Designing a nanobody against a PqqD family protein

A phenylalanine sits among the methionines, valines and leucines of a mostly β-stranded site on this target, a PqqD family protein from Erythrobacteraceae. All structures and binding effects described here come from computation, not from experiments.

Target sequence: MSEVISSRTVPLPAKDVLSTEVSGAAVLMSMDSGKFIELNETGRDIWKLTDGSTSVSQIVDTLQEQYDVAHDHCLAEVVALYRKLHEEGLVEISS

Starting nanobody: QVQLQESGGGLVQPGGSLRLSCAASGSSEIILIMGWYRQAPGKQRELVAAILYDGNAGYADSVKGRFTISRDNAKNTVYLQMNSLKPEDTAVYYCTASIDLYGDSYWGQGTQVTVSS

Predicted structure:
């Protein structure tokens, strides 16, 4: 079953994830799965806020300070990103 | 078309060391990820170590503390220093390279490492 990701979720980087920045993007790789993904500038900014102590709600607030975006749209995009990162083994979502 | 050439495999006693090398040719672009997989007879291929263009590296739990991956970006060459080798490390070792995340990954032909008395 998929984890429920909400505004209260506090995402944590998974163990043994490699990351680097290239040309304003982020590249993430899981040593556990061998999978890797490229994130655009917005995804990189979200990844930088992923620290196990910052909630999705707080991430959305920070992004709205930087980008001209509606709250519900931003929340949906952040949730969608974390769902994808979780499916790829790059973040931990815990209760 | 990127071609990968491994070298450095061979026969070694338990506790010994080997250094694998893999040179990439035919690329004018940055090779974002280089790495090593291995496959022993009857087993699935497994990721051993990977290194990103900036030198950030990771390892499988089974080799942490014994193996070190490094790269020379000027030569497009990746290395695997293998110390304290065990019979369980016996496998064909494959070099890999990825230029981007949406294109092809490139693979070498493999080099045999045999750890045996």
């Amino acid at each position: 079953m998929s984890e429920v990701i909400s505004s209260r979720t506090v995402p944590l980087p998974a163990k043994d994830v490699l990351s680097t920045e290239v040309s304003g993007a982020a590249v993430l790789m899981s040593m556990d799965s061998g999978k890797f993904i490229e994130l655009n500038e917005t995804g990189r900014d979200i990844w930088k806020l992923t620290d196990g102590s910052t909630s999705v709600s707080q991430i959305v607030d920070t992004l709205q300070e930087q980008y001209d975006v509606a709250h519900d749209h931003c929340l949906a995009e952040v949730v969608a990103l974390y769902r994808k990162l979780h499916e790829e083994g790059l973040v931990e979502i815990s209760s | 078309q990127v071609q990968l050439q491994e070298s450095g495999g061979g026969l070694v006693q338990p506790g010994g060391s080997l250094r694998l090398s893999c040179a990439a040719s035919g690329s004018s672009e940055i090779i974002l990820i280089m790495g090593w997989y291995r496959q022993a007879p009857g087993k699935q291929r497994e990721l051993v170590a990977a290194i990103l263009y900036d030198g950030n590296a990771g390892y499988a739990d089974s080799v942490k503390g014994r193996f070190t991956i490094s790269r020379d970006n000027a030569k497009n060459t990746v290395y695997l220093q293998m110390n304290s080798l065990k019979p369980e490390d016996t496998a064909v070792y494959y070099c890999t390279a990825s230029i981007d995340l949406y294109g092809d990954s490139y693979w070498g032909q493999g080099t045999q490492v045999t750890v045996s008395s």

Residues are numbered sequentially along each chain, not by an antibody scheme. Every mutation is in the binder, and each variant is built on and compared with the current lead, initially the starting nanobody.

1. What happens with p.Ala50Ile and p.Leu101Phe? In CDR2, Ala50 rests against target Met29 and Met31, while CDR3's Leu101 meets target Val27, Phe36, Ile37 and Glu38. The pair is predicted to destabilize the complex greatly, and no reliable binding arrangement emerges. Both replacements add bulk at occupied spots, so crowding is plausible.

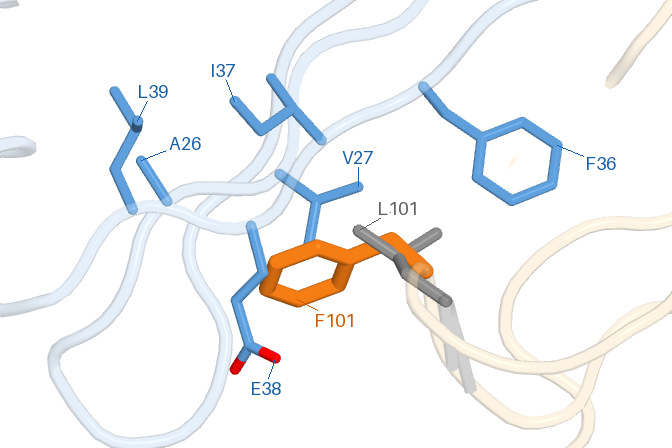
p.Leu101Phe laid onto the earlier design's pose near target Val27, Phe36 and Glu38, with the old side chain gray, the new one orange and target residues blue. These views use one predicted model apiece and draw its polar contacts as dashes; only those that persist from model to model count as bonds in the text.

2. How does CDR3 respond to p.Asp100Ser and p.Leu101Arg? Asp100 has no lasting target contact, whereas Leu101 lies across target Val27 and Phe36 through Glu38. This variant is predicted to stabilize the complex and becomes the current lead. Both new residues only graze target Phe36 and Glu38. Removing a negative charge and adding a positive one may suit the acidic Glu38, although no salt bridge appears.

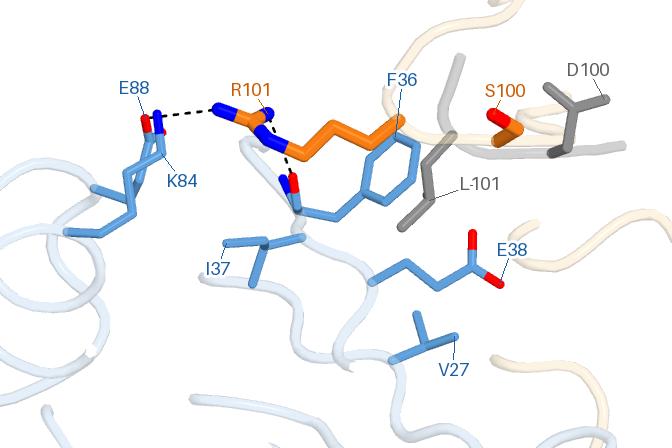
p.Leu101Arg and p.Asp100Ser near target Val27, Phe36 and Glu38.

3. What do the rings of p.Leu32His and p.Tyr59Trp bring? CDR1's Leu32 leans on target Val22 and Val27, and CDR2's Tyr59 brushes target Met31. Destabilization is predicted. The new residues keep the same partners, and binder Asp61 even loses its close like-charge approach to target Asp16. Polar histidine may be a poorer match than leucine for the valines.

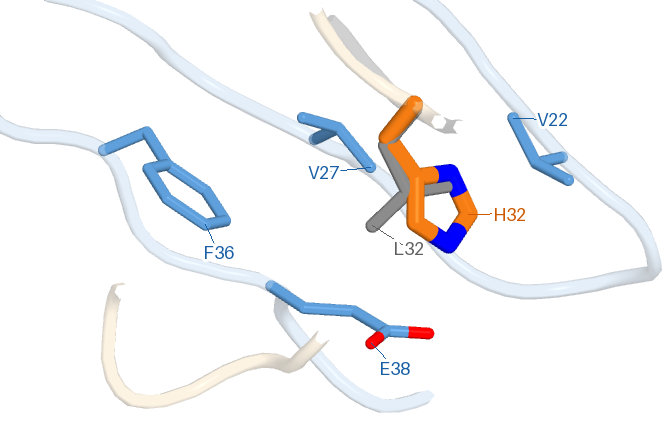
p.Leu32His beside target Val22 and Val27.

4. How do the charges of p.Ile33Asp and p.Tyr59Arg fare? CDR1's Ile33 sits against target Met29 and Phe36, with Tyr59 at the fringe of target Met31. The complex is predicted to be strongly destabilized. Asp33 keeps Phe36 but loses Met29, and Arg59 remains peripheral. The likelier cost is a carboxylate shedding its water against a nonpolar surface.

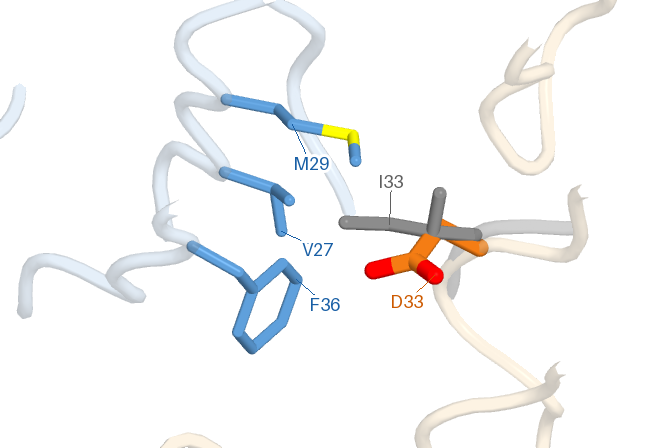
p.Ile33Asp among target Val27, Met29 and Phe36.

5. What follows from combining p.Leu32Ser, p.Gly58Asp, p.Ser100Phe and p.Ser105Asp? Leu32 covers target Val22 and Val27. The others make glancing contact: Gly58 with target Leu18 and Met31, Ser100 with Phe36 and Glu38, and Ser105 with Phe36. The set is predicted to destabilize the complex severely, leaving its geometry uncertain. Lost leucine packing and new acids beside hydrophobic residues could both contribute.

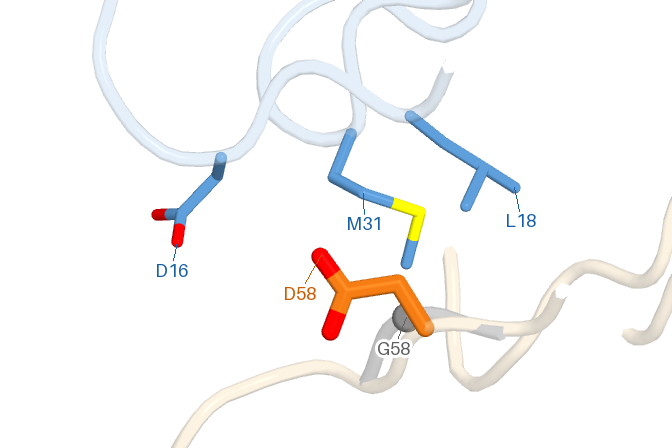
p.Gly58Asp near target Asp16, Leu18 and Met31.

6. What comes of redistributing bulk with p.Ile33Val and p.Ala50Trp? Ile33 touches target Met29 and Phe36, and Ala50 touches target Met29 and Met31. A large destabilization is predicted. Val33 no longer reaches Phe36, while Trp50 meets the same methionines as alanine did. The shorter residue may leave a gap, and the indole may wedge the surfaces apart.

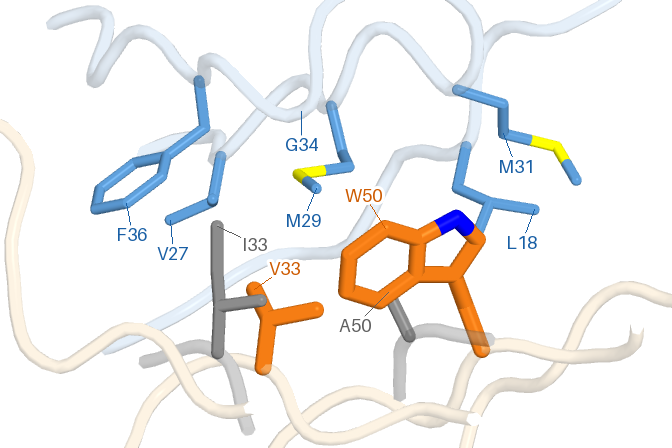
p.Ala50Trp and p.Ile33Val around target Met29, Met31 and Phe36.

7. What is the effect of p.Asn56Thr with p.Arg101Gly? CDR2's Asn56 hydrogen-bonds to the backbone of target Ser19, and Arg101 skims target Phe36 and Glu38. Together they are predicted to stabilize the complex, and both are carried forward. Thr56 trades the hydrogen bond for contact with target Leu18, and the Gly101 backbone hydrogen-bonds to Glu38. Elsewhere, binder Ala50 leaves target Met31, and binder Asp61 is no longer close to target Asp16. Threonine's methyl group plausibly suits leucine, while glycine may let CDR3 settle closer.

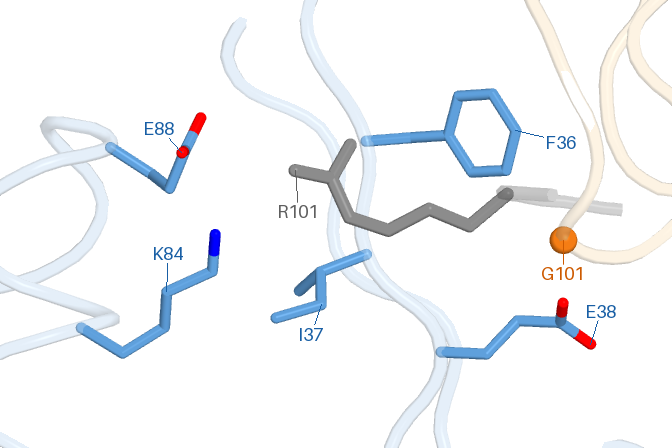
p.Arg101Gly near target Phe36, Ile37 and Glu38.

8. Does trimming with p.Asp54Gly and p.Ser98Ala matter? CDR2's Asp54 lies against target Thr20 and hydrogen-bonds to it, while CDR3's Ser98 meets target Phe36. Predicted stability is essentially unchanged, so the current lead stays. Gly54 hardly reaches Thr20, Ala98 retains Phe36, and binder Tyr53 settles against target Val22. The hydrogen bond may be worth little, or the new packing may offset its loss.

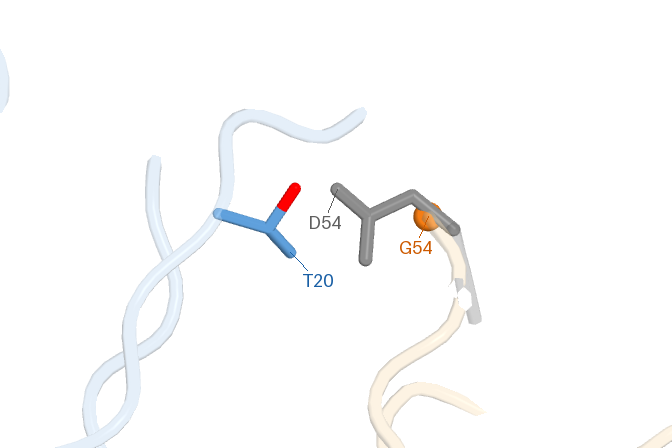
p.Asp54Gly beside target Thr20.

9. What about p.Leu32His, p.Ile33Ala, p.Thr56Asp and p.Gly58Val together? Leu32 now contacts target Val22, Val27 and Glu38, and Ile33 contacts Val27, Met29 and Phe36. Thr56 rests on target Leu18, while Gly58 brushes Leu18 and Met31. The combination is predicted to destabilize the complex sharply, with no dependable placement of the nanobody. Weakening the hydrophobic contacts of both CDR1 and CDR2 probably removes too much support.

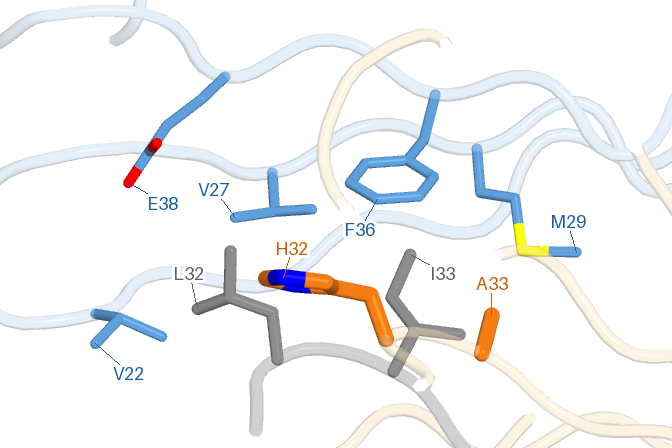
p.Leu32His and p.Ile33Ala facing target Val22, Val27, Met29 and Phe36.

10. How does CDR2 take p.Thr56Gly and p.Gly58Asn? Thr56 lies against target Leu18, and Gly58 sits at the edge of target Leu18 and Met31. Heavy destabilization is predicted, and the binding mode is unresolved. Glycine removes the side chain that met Leu18, while position 58 may lack room for asparagine, as perhaps for aspartate and valine earlier.

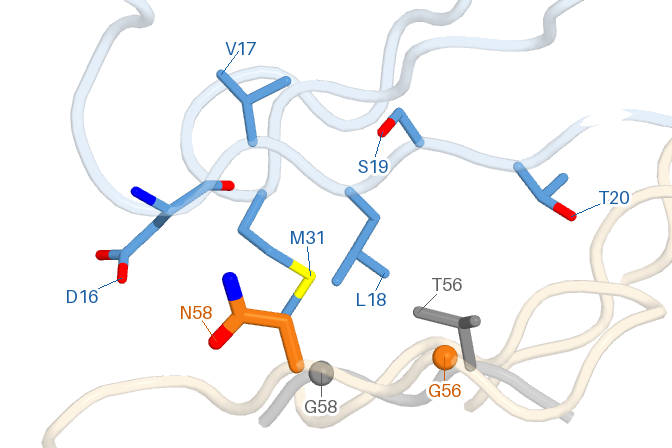
p.Gly58Asn and p.Thr56Gly near target Leu18, Ser19 and Met31.

11. Where do p.Leu52Val and p.Tyr53His take the design? CDR2's Leu52 stretches along target Leu18, Ser19 and Thr20, and Tyr53 grazes target Val22. These mutations are predicted to destabilize the complex substantially. Val52 reaches only Thr20, His53 has no persistent partner, and binder Asp61 again approaches the like charge of target Asp16. Valine seems too short to cover this strand.

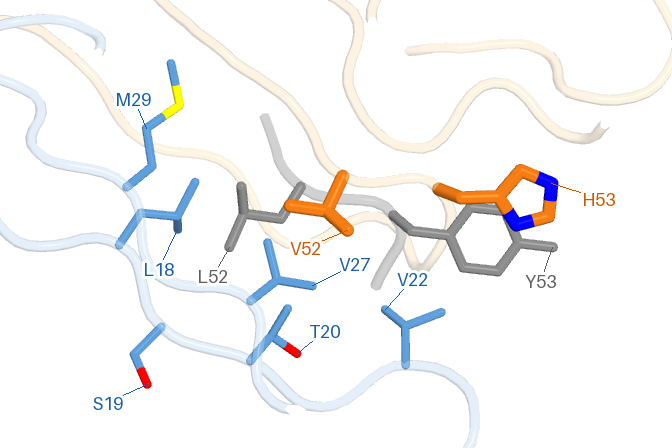
p.Leu52Val and p.Tyr53His along target Leu18, Ser19, Thr20 and Val22.

12. What results from p.Asp54Asn, p.Thr56Glu, p.Tyr59Asn and p.Ser100Arg? Asp54 and Ser100 hydrogen-bond to target Thr20 and Glu38, respectively, while Thr56 meets target Leu18 and Tyr59 skims Met31. The variant is predicted to destabilize the complex. Positions 54, 56 and 59 keep their partners. Arg100 forms a salt bridge with Glu38, lies against target Val22, and hydrogen-bonds to its backbone and to target Ser23, but binder Gly101 loses its bond to Glu38. These gains do not explain the outcome; that lost bond, or a charge beside Leu18, may outweigh them.

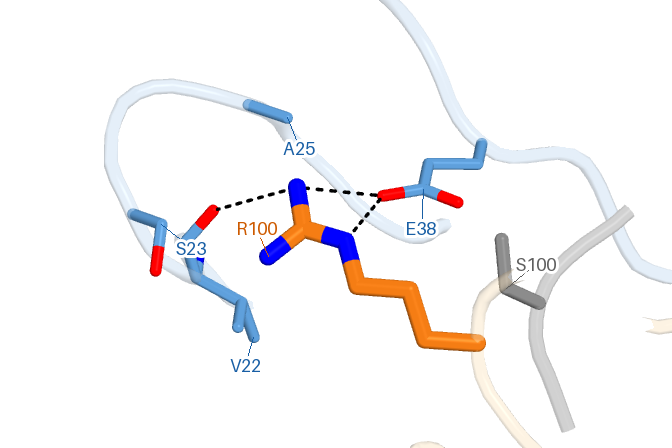
p.Ser100Arg near target Val22, Ser23 and Glu38.

13. Do p.Tyr53Phe and p.Ser98Asn make a difference? Tyr53 lightly touches target Val22, and Ser98 rests against target Phe36. They are predicted to leave stability about the same, and neither is kept. Both contacts persist, suggesting that the tyrosine hydroxyl is dispensable and that position 98 tolerates modest changes.

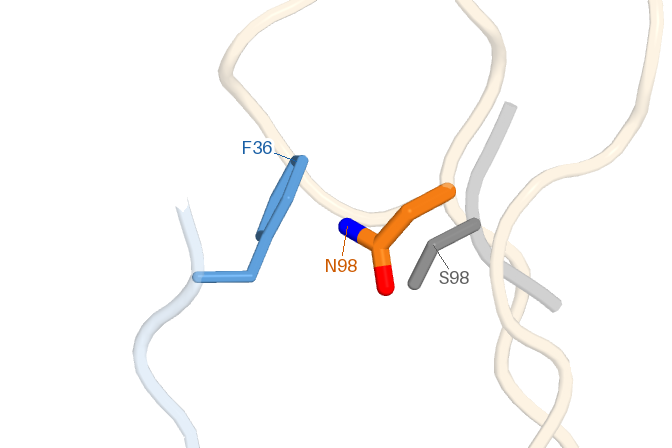
p.Ser98Asn beside target Phe36.

14. How does the interface respond to p.Ala50Tyr and p.Leu52Gln? Ala50 contacts target Met29, and Leu52 spans target Leu18 through Thr20. The prediction is a major destabilization, without a trustworthy bound structure. Tyrosine may overfill position 50, as suspected for isoleucine and tryptophan, while glutamine puts a polar amide where leucine supplied nonpolar packing.

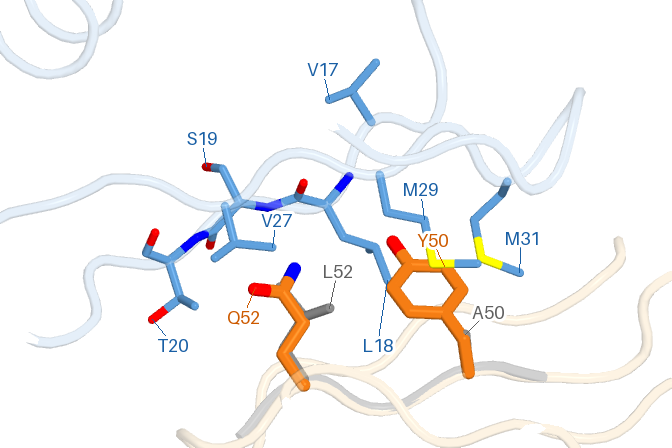
p.Leu52Gln and p.Ala50Tyr laid onto the earlier design's pose near target Leu18, Thr20 and Met29.

15. What do p.Glu29Arg, p.Ser98Ala, p.Gly103Ser and p.Ser105Ala do? Ser98 meets target Phe36, whereas CDR1's Glu29 and CDR3's Gly103 and Ser105 have no regular partners. The group is predicted to stabilize the complex and becomes the current lead. Ala98 and Ala105 both lie against Phe36, Ser103 brushes it, and binder Tyr53 closes on target Val22. Methyl groups probably suit the aromatic ring, though p.Ser98Ala brought no net gain in variant 8. Arg29 makes no lasting contact, but could help at long range against this acidic target.

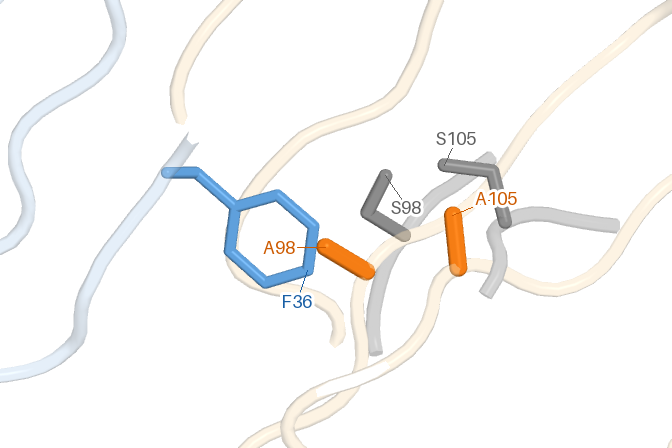
p.Ser98Ala and p.Ser105Ala beside target Phe36.

16. What changes with p.Ala50Ser and p.Tyr53Asn? Ala50 sits against target Met29, and Tyr53 against target Val22. The pair is predicted to destabilize the complex. Ser50 retains Met29, but Asn53 only skims Val22 and target Thr20. Losing the ring's packing, or placing a hydroxyl against methionine, could account for the decline.

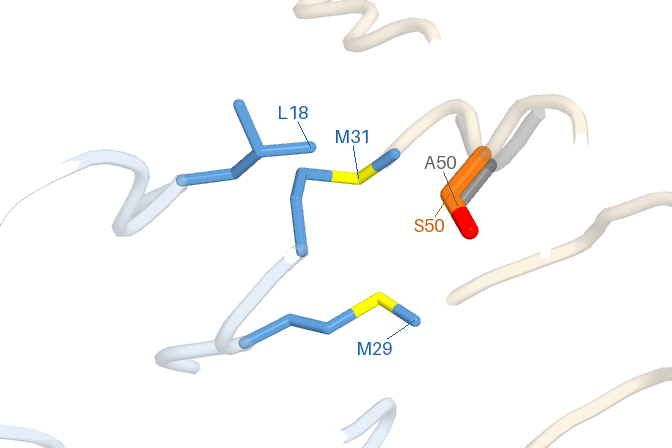
p.Ala50Ser near target Leu18, Met29 and Met31.

The best design overall is variant 15, which carries p.Glu29Arg, p.Asn56Thr, p.Ser98Ala, p.Asp100Ser, p.Leu101Gly, p.Gly103Ser and p.Ser105Ala. It is predicted to form a much more stable complex than the starting nanobody, with a confidently modelled interface.

Final nanobody: QVQLQESGGGLVQPGGSLRLSCAASGSSRIILIMGWYRQAPGKQRELVAAILYDGTAGYADSVKGRFTISRDNAKNTVYLQMNSLKPEDTAVYYCTAAISGYSDAYWGQGTQVTVSS

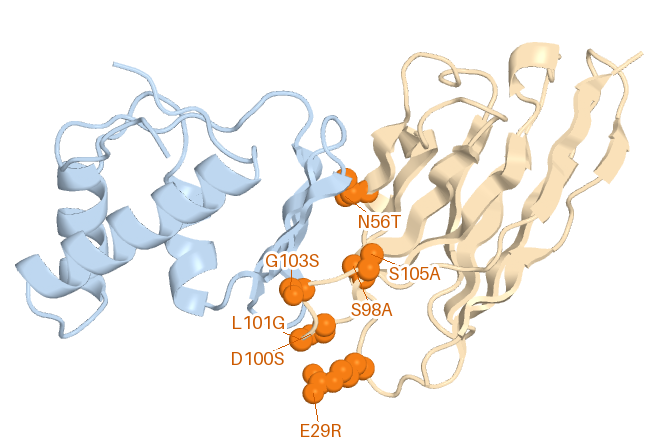
The whole final complex, with the target pale blue, the binder pale orange and side chains that differ from the start as orange spheres.

What does this target want from a binder? Mutations always came in groups, so individual preferences are inferences. The predictions favor hydrophobic cover of its strands: binder Leu32 and Ile33 over target Val22, Val27, Met29 and Phe36, and binder Leu52 and Thr56 along target Leu18 to Thr20. Binder Ile30 and an aromatic ring at 53 flank target Val22, while framework Leu47 covers target Met29 and Met31.

Elsewhere they favor small binder residues: alanine at 50 against target Met29, glycine at 58, alanines at 98 and 105 against target Phe36, and Ser100 and Gly101 hydrogen-bonding to target Glu38. Binder positions 54 and 98 appear more forgiving. The predictions argue against bulk at 50 or 58, shorter or polar side chains at 32, 33 and 52, and acids facing the hydrophobic patch.